Engineer: The target is a DUF2635 domain-containing protein from Vibrio, possibly just one domain of it, and the binder is an 89-residue minibinder.

Target sequence: MSLGKKLIFLKPKKTQVPVRKPEGGFLAEGGEDVERSAYWLRRIKDGDVLQPSDEEVEAIKKARADEKAKQLEQQKKAAKAKPQTDKGE

Starting binder: SNYYYYLKIEVNKEKGKINEKIIDKVLEIIAELFDAEDVKGIEFKGENIIEIKGAYSEKLLKKAMKEIIEVFKKNGIEIKRIIFEKKKQ

This is the structural model for those sequences.
Amino acid sequence: MSLGKKLIFLKPKKTQVPVRKPEGGFLAEGGEDVERSAYWLRRIKDGDVLQPSDEEVEAIKKARADEKAKQLEQQKKAAKAKPQTDKGE
Amino acid sequence: SNYYYYLKIEVNKEKGKINEKIIDKVLEIIAELFDAEDVKGIEFKGENIIEIKGAYSEKLLKKAMKEIIEVFKKNGIEIKRIIFEKKKQ
Repeated sequence: MSLGKKLIFLKPKKTQVPVRKPEGGFLAEGGEDVERSAYWLRRIKDGDVLQPSDEEVEAIKKARADEKAKQLEQQKKAAKAKPQTDKGE
Repeated sequence: SNYYYYLKIEVNKEKGKINEKIIDKVLEIIAELFDAEDVKGIEFKGENIIEIKGAYSEKLLKKAMKEIIEVFKKNGIEIKRIIFEKKKQ
């Protein structure tokens, strides 16, 4: 069991104020799971990030999964749409 | 200016374990006392060791140590060893 590896979903409080991640890069504008670390707990206390309700997080994750499924379905349709050859005519 | 502080607390795991409840309390203590980037790392090992690495303030780390010790006492956890060191970067 990995102690201290618990996740918490956070998003920037202000969409136009980027929030850096300790490992590099920026916290996703719509939010993402991060480690429940002292770093992120302090960013919450400072008002730089917020934890949406569980219901909001579920809705966000479902919307992302639905969009990914739509993109995958469109990629499969594009891959199946091969040019039809007219050699028989 | 180029010094940081290290704290290691080892507990007697036969008389109590560092569980997720204890971890949450330790993380809250650190998040309350230190700005987000003023501690480089916190590790929890083997359900019996806490390491706090790269703290920039001796005074605040000593205060964190005292608060963590109180958390351990209230939860029936026996401390086996404490190491507090000043280190040069």

What is the site like?

Analyst: It is rich in positive charge. The target offers helical residues A38, Y39, L41, R42, R43 and K45, with loop residues S2 through K6, R36 and S37. All structures and changes in binding here are computed predictions, unconfirmed by measurement.

In the binder's first helix, D24 forms salt bridges with target K6 and R36, E28 with R36 and K45, and E32 with K45. Binder I30 rests on target A38, and A31 against L41, R42 and K45. In the following loop, binder D35 pairs with target R42, while A36 lies against Y39, R42 and R43. Binder I23 and E47 meet target L3.

Engineer: Call the best design so far the reference. What do the binder swaps K21E and I42V do?

Analyst: Predicted affinity rises, and this mutant becomes the reference. Position 21, in the first helix, has no lasting target contact either way, and position 42, in the second strand, only grazes target A38 before and after. The contacts don't explain the gain.

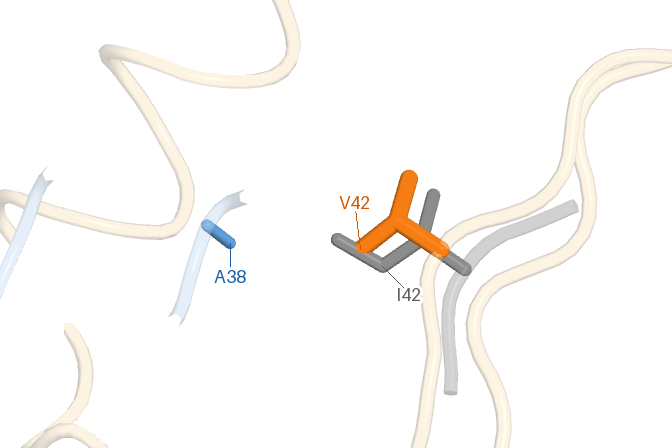
Binder swap I42V near target A38, with the old side chain gray, the new one orange and the target blue. Dashes in these pictures mark polar contacts in a single prediction; some don't hold up in repeat predictions, and the text doesn't count them.

Engineer: What about E32L with D35S?

Analyst: The mutant scores far below the reference. Binder E32 had a backbone hydrogen bond to target R42, and D35 a salt bridge with it; now no reliable pose emerges. Removing two acids beside a basic patch may be the cause, though their effects can't be separated.

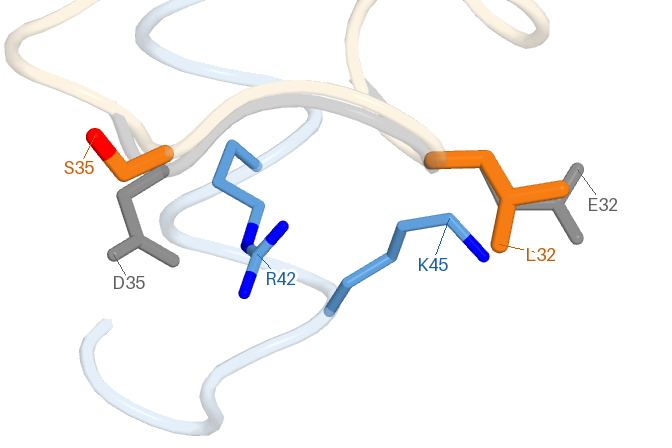
E32L and D35S with target R42 and K45.

Engineer: And E20Y, in the first helix?

Analyst: Predicted affinity falls sharply. The glutamate only brushed target L3 and G4, yet with tyrosine the binder can't be placed with confidence. Its charge or smaller size may matter more than those contacts suggest.

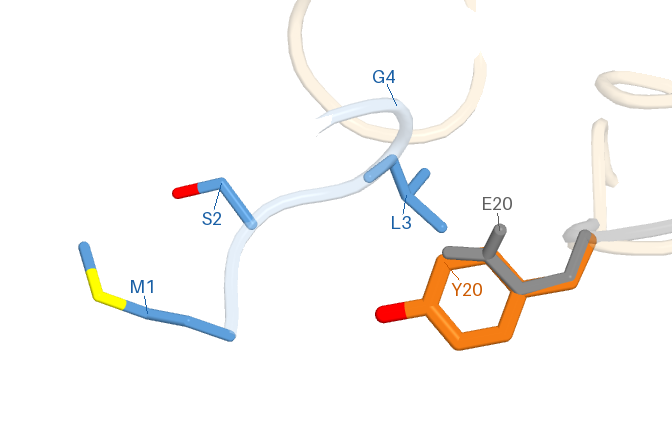
E20Y overlaid on the reference pose, with target M1, S2, L3 and G4.

Engineer: Suppose E20I comes with E32R?

Analyst: That also scores far below the reference. Glutamates that skimmed target L3 and G4 and bonded to R42 are replaced, and the pose becomes uncertain. Arginine could be repelled by the basic site, but losing E20 might be enough.

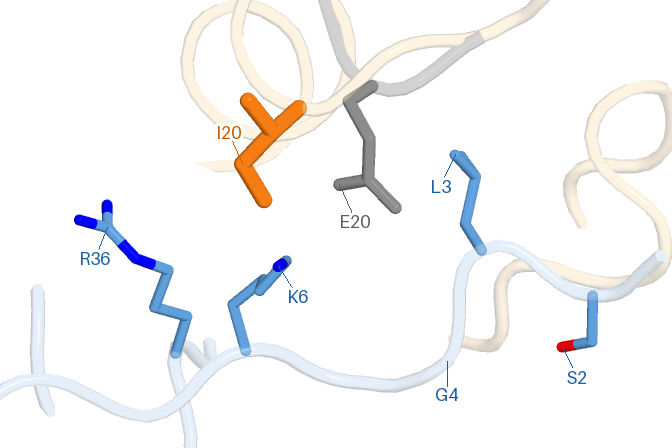
E20I with target S2, L3, G4, K6 and R36.

Engineer: How about E32S plus F44N, in the second strand?

Analyst: Predicted affinity falls. Binder S32 loses the backbone hydrogen bond and only grazes target R42 and K45, while N44 lies on target L3 where the phenylalanine lay on G4. Binder E20 gains packing and a salt bridge with target K6, but I23 leaves target G4 and E47 leaves L3. The losses apparently outweigh the gains.

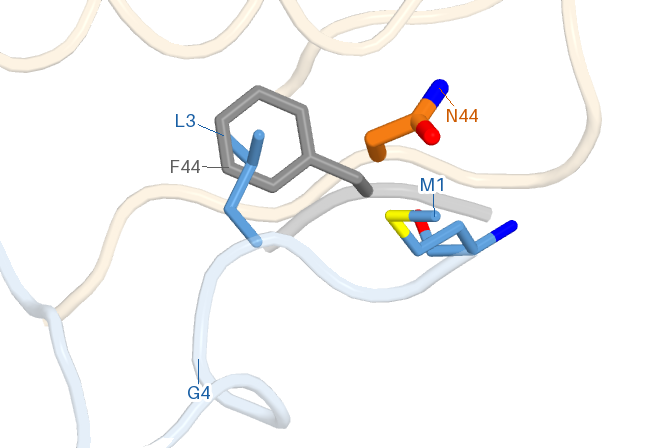
F44N with target M1, L3 and G4.

Engineer: What comes of A31W and E32D?

Analyst: A large fall in predicted affinity. Binder A31 nestled against target L41, R42 and K45 and, like E32, made a backbone hydrogen bond to R42. The mutant has no dependable pose, plausibly because tryptophan can't fit where a methyl group did.

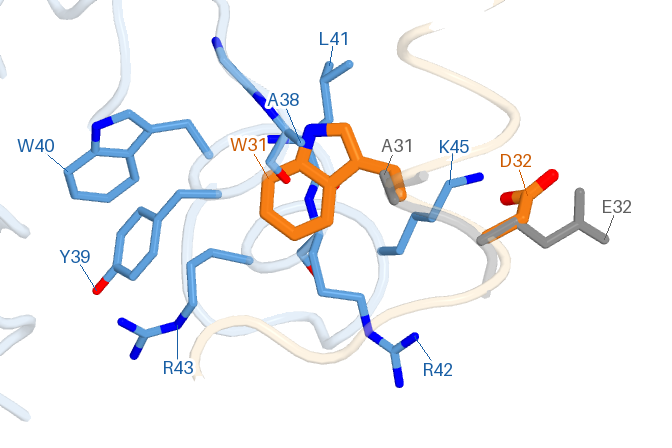
A31W and E32D overlaid on the reference pose, with target residues including L41, R42 and K45.

Engineer: And A31L with E32K?

Analyst: Again the mutant scores far below the reference. The close fit around target R42 gives way to an uncertain placement. Even leucine may be too large, and lysine brings positive charge toward target R42 and K45.

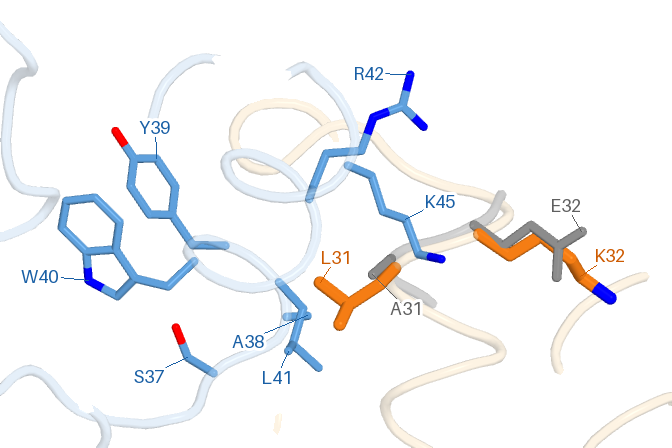
A31L and E32K overlaid on the reference pose, with target residues including A38, L41, R42 and K45.

Engineer: Take I18L, in a loop, together with A31Y.

Analyst: Predicted affinity falls steeply. Binder I18 had only a glancing contact with target L3, whereas A31 sat against the target helix, and no trustworthy pose remains. Crowding by tyrosine seems the likelier cause, but it isn't isolated.

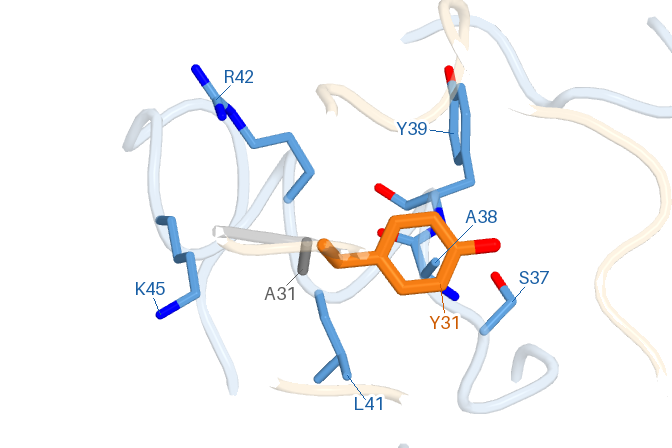
A31Y overlaid on the reference pose, with target residues including L41, R42 and K45.

Engineer: What does E37I do, in the loop after the first helix?

Analyst: It puts the mutant far below the reference. Binder E37 touched target Y39 only lightly, yet isoleucine leaves the pose in doubt. That contact explains little; perhaps the acid helps complement the site's overall charge.

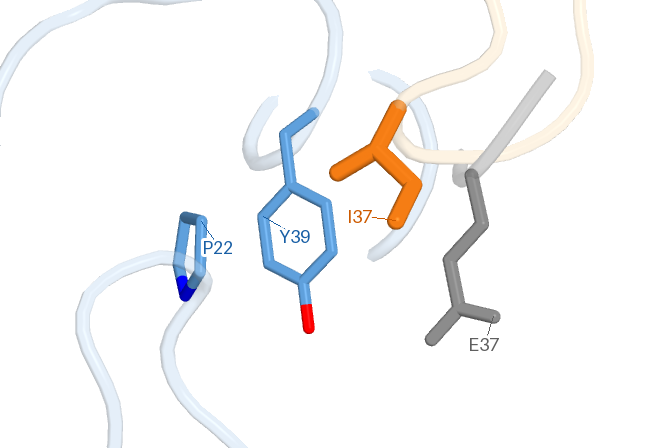
E37I with target P22 and Y39.

Engineer: And E20V paired with E37F?

Analyst: Predicted affinity falls a long way. Light contacts with target L3, G4 and Y39 give way to no clear binding mode. This fits the single swaps at both positions, suggesting neither welcomes a hydrophobic replacement for glutamate.

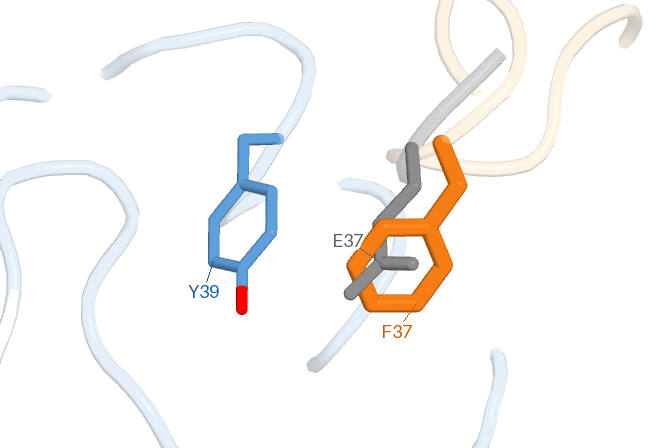
E37F overlaid on the reference pose, with target Y39.

Engineer: How do I23F, in the first helix, and F44Y fare?

Analyst: They score about level with the reference and aren't kept. Binder Y44 now covers target L3 as well as G4 and hydrogen-bonds to their backbone. But F23 merely skims target L3, where isoleucine pressed on L3 and G4, and binder E47 loses its L3 contact. These changes may cancel.

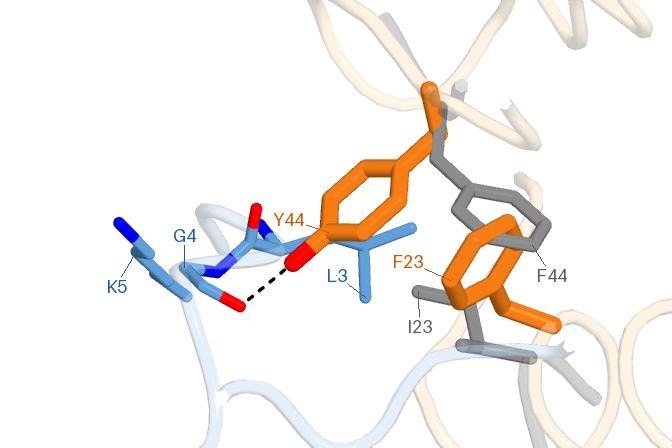
F44Y and I23F with target L3, G4 and K5.

Engineer: What about I23V alone?

Analyst: It scores above the reference and replaces it. Valine keeps target L3 but gives up G4. Binder I18 now settles on target L3, E20 hydrogen-bonds to the G4 backbone, and D24 gains a salt bridge with K6 that the previous reference lacked. The shorter side chain may let this target loop seat better.

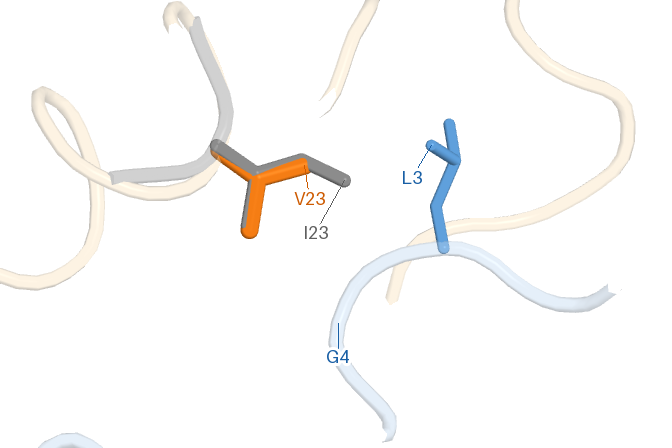
I23V with target L3 and G4.

Engineer: And the loop swap G16K?

Analyst: Predicted affinity holds about steady, so the reference stays. Neither glycine nor lysine keeps any contact with the target.

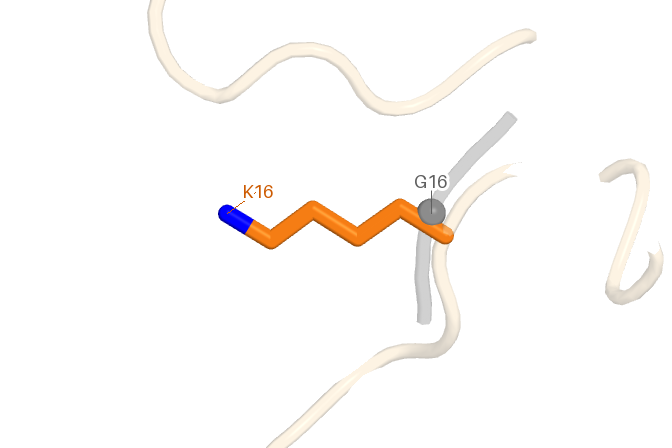
G16K, with no target residue close enough to draw.

Engineer: What of E58K, in the second helix?

Analyst: It roughly ties with the reference and isn't carried forward. Neither residue engages the target, so the charge reversal is probably too remote to matter.

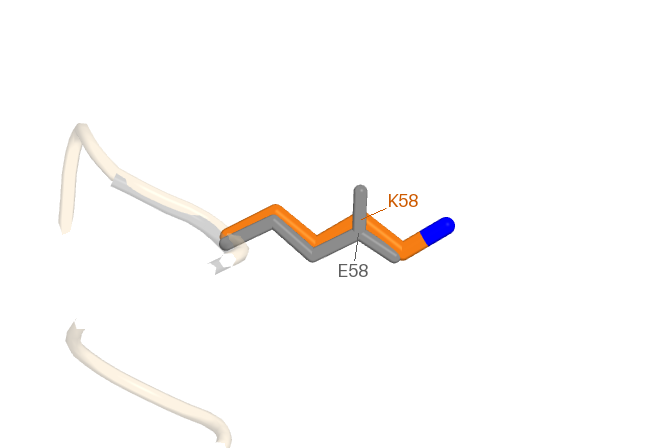
E58K, with no target residue near enough to show.

Engineer: How about L27M, in the first helix, with the loop swap F34Y?

Analyst: The pair scores far below the reference. Binder M27 keeps leucine's contact with target A38 and adds S37, and Y34 retains the backbone hydrogen bond to target R42. Binder E28 gains a salt bridge with target R36 and A31 reaches A38, while A36 loses target R43. These contacts don't readily explain so large a drop.

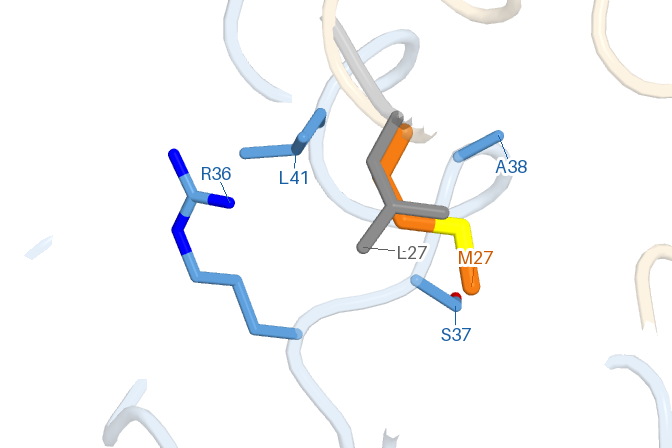
L27M with target R36, S37, A38 and L41.

Engineer: And A31E by itself?

Analyst: Predicted affinity falls heavily. Alanine's snug fit against target L41, R42 and K45 is replaced by no convincing pose. Since even a complementary charge fares like the tryptophan, leucine and tyrosine mutants, limited room is the simplest inference.

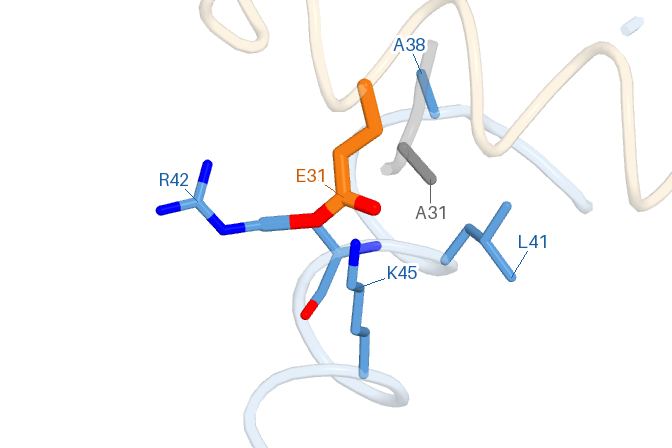
A31E with target A38, L41, R42 and K45.

Engineer: What happens with V39I, in a loop, and G54V, in the third strand?

Analyst: Predicted affinity rises, and both swaps enter the reference. Binder I39 reaches target A38, where valine had no steady contact, and binder E43 gains a salt bridge with target K5. Position 54 stays off the interface. Isoleucine's extra carbon may fill a gap, or V54 may steady the strand; neither swap can take sole credit.

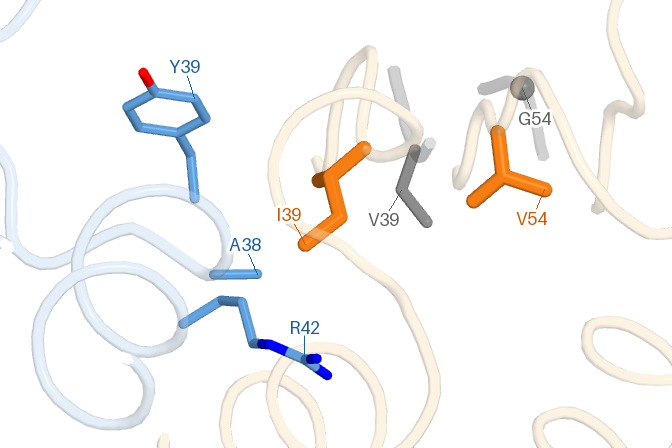
V39I and G54V with target A38, Y39 and R42.

Engineer: Which design is best overall?

Analyst: The one carrying K21E, I23V, V39I, I42V and G54V. It scores far above the start, with a confidently predicted interface.

Final binder: SNYYYYLKIEVNKEKGKINEEIVDKVLEIIAELFDAEDIKGVEFKGENIIEIKVAYSEKLLKKAMKEIIEVFKKNGIEIKRIIFEKKKQ

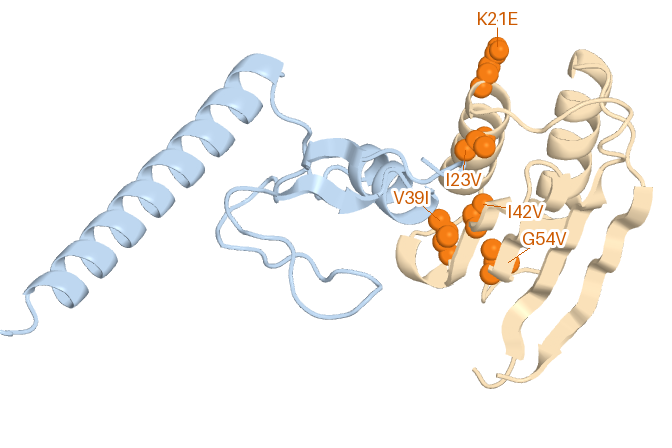
The final complex, with the target pale blue, the binder pale orange and side chains that differ from the start as orange spheres.

Engineer: So what does this target want from a binder?

Analyst: The predictions favor compact hydrophobic side chains surrounded by acids. Alanine suits binder position 31, against target L41, R42 and K45, with binder A36 nearby on target Y39, R42 and R43. Binder L27, I30 and I39 cover target A38. Binder I18, E20, V23, F44 and E47 gather around target L3, with valine preferred to isoleucine at 23.

Among the binder's acids, D24 pairs with target K6 and R36, E28 and E32 with K45, D35 with R42, and E43 with K5. Target R42 also makes backbone hydrogen bonds with binder positions 31, 32 and 34.

The predictions argue against enlarging A31 or making E20 or E37 hydrophobic. Replacing E32, D35, L27 or F34 also looks risky, though that evidence comes only from paired swaps.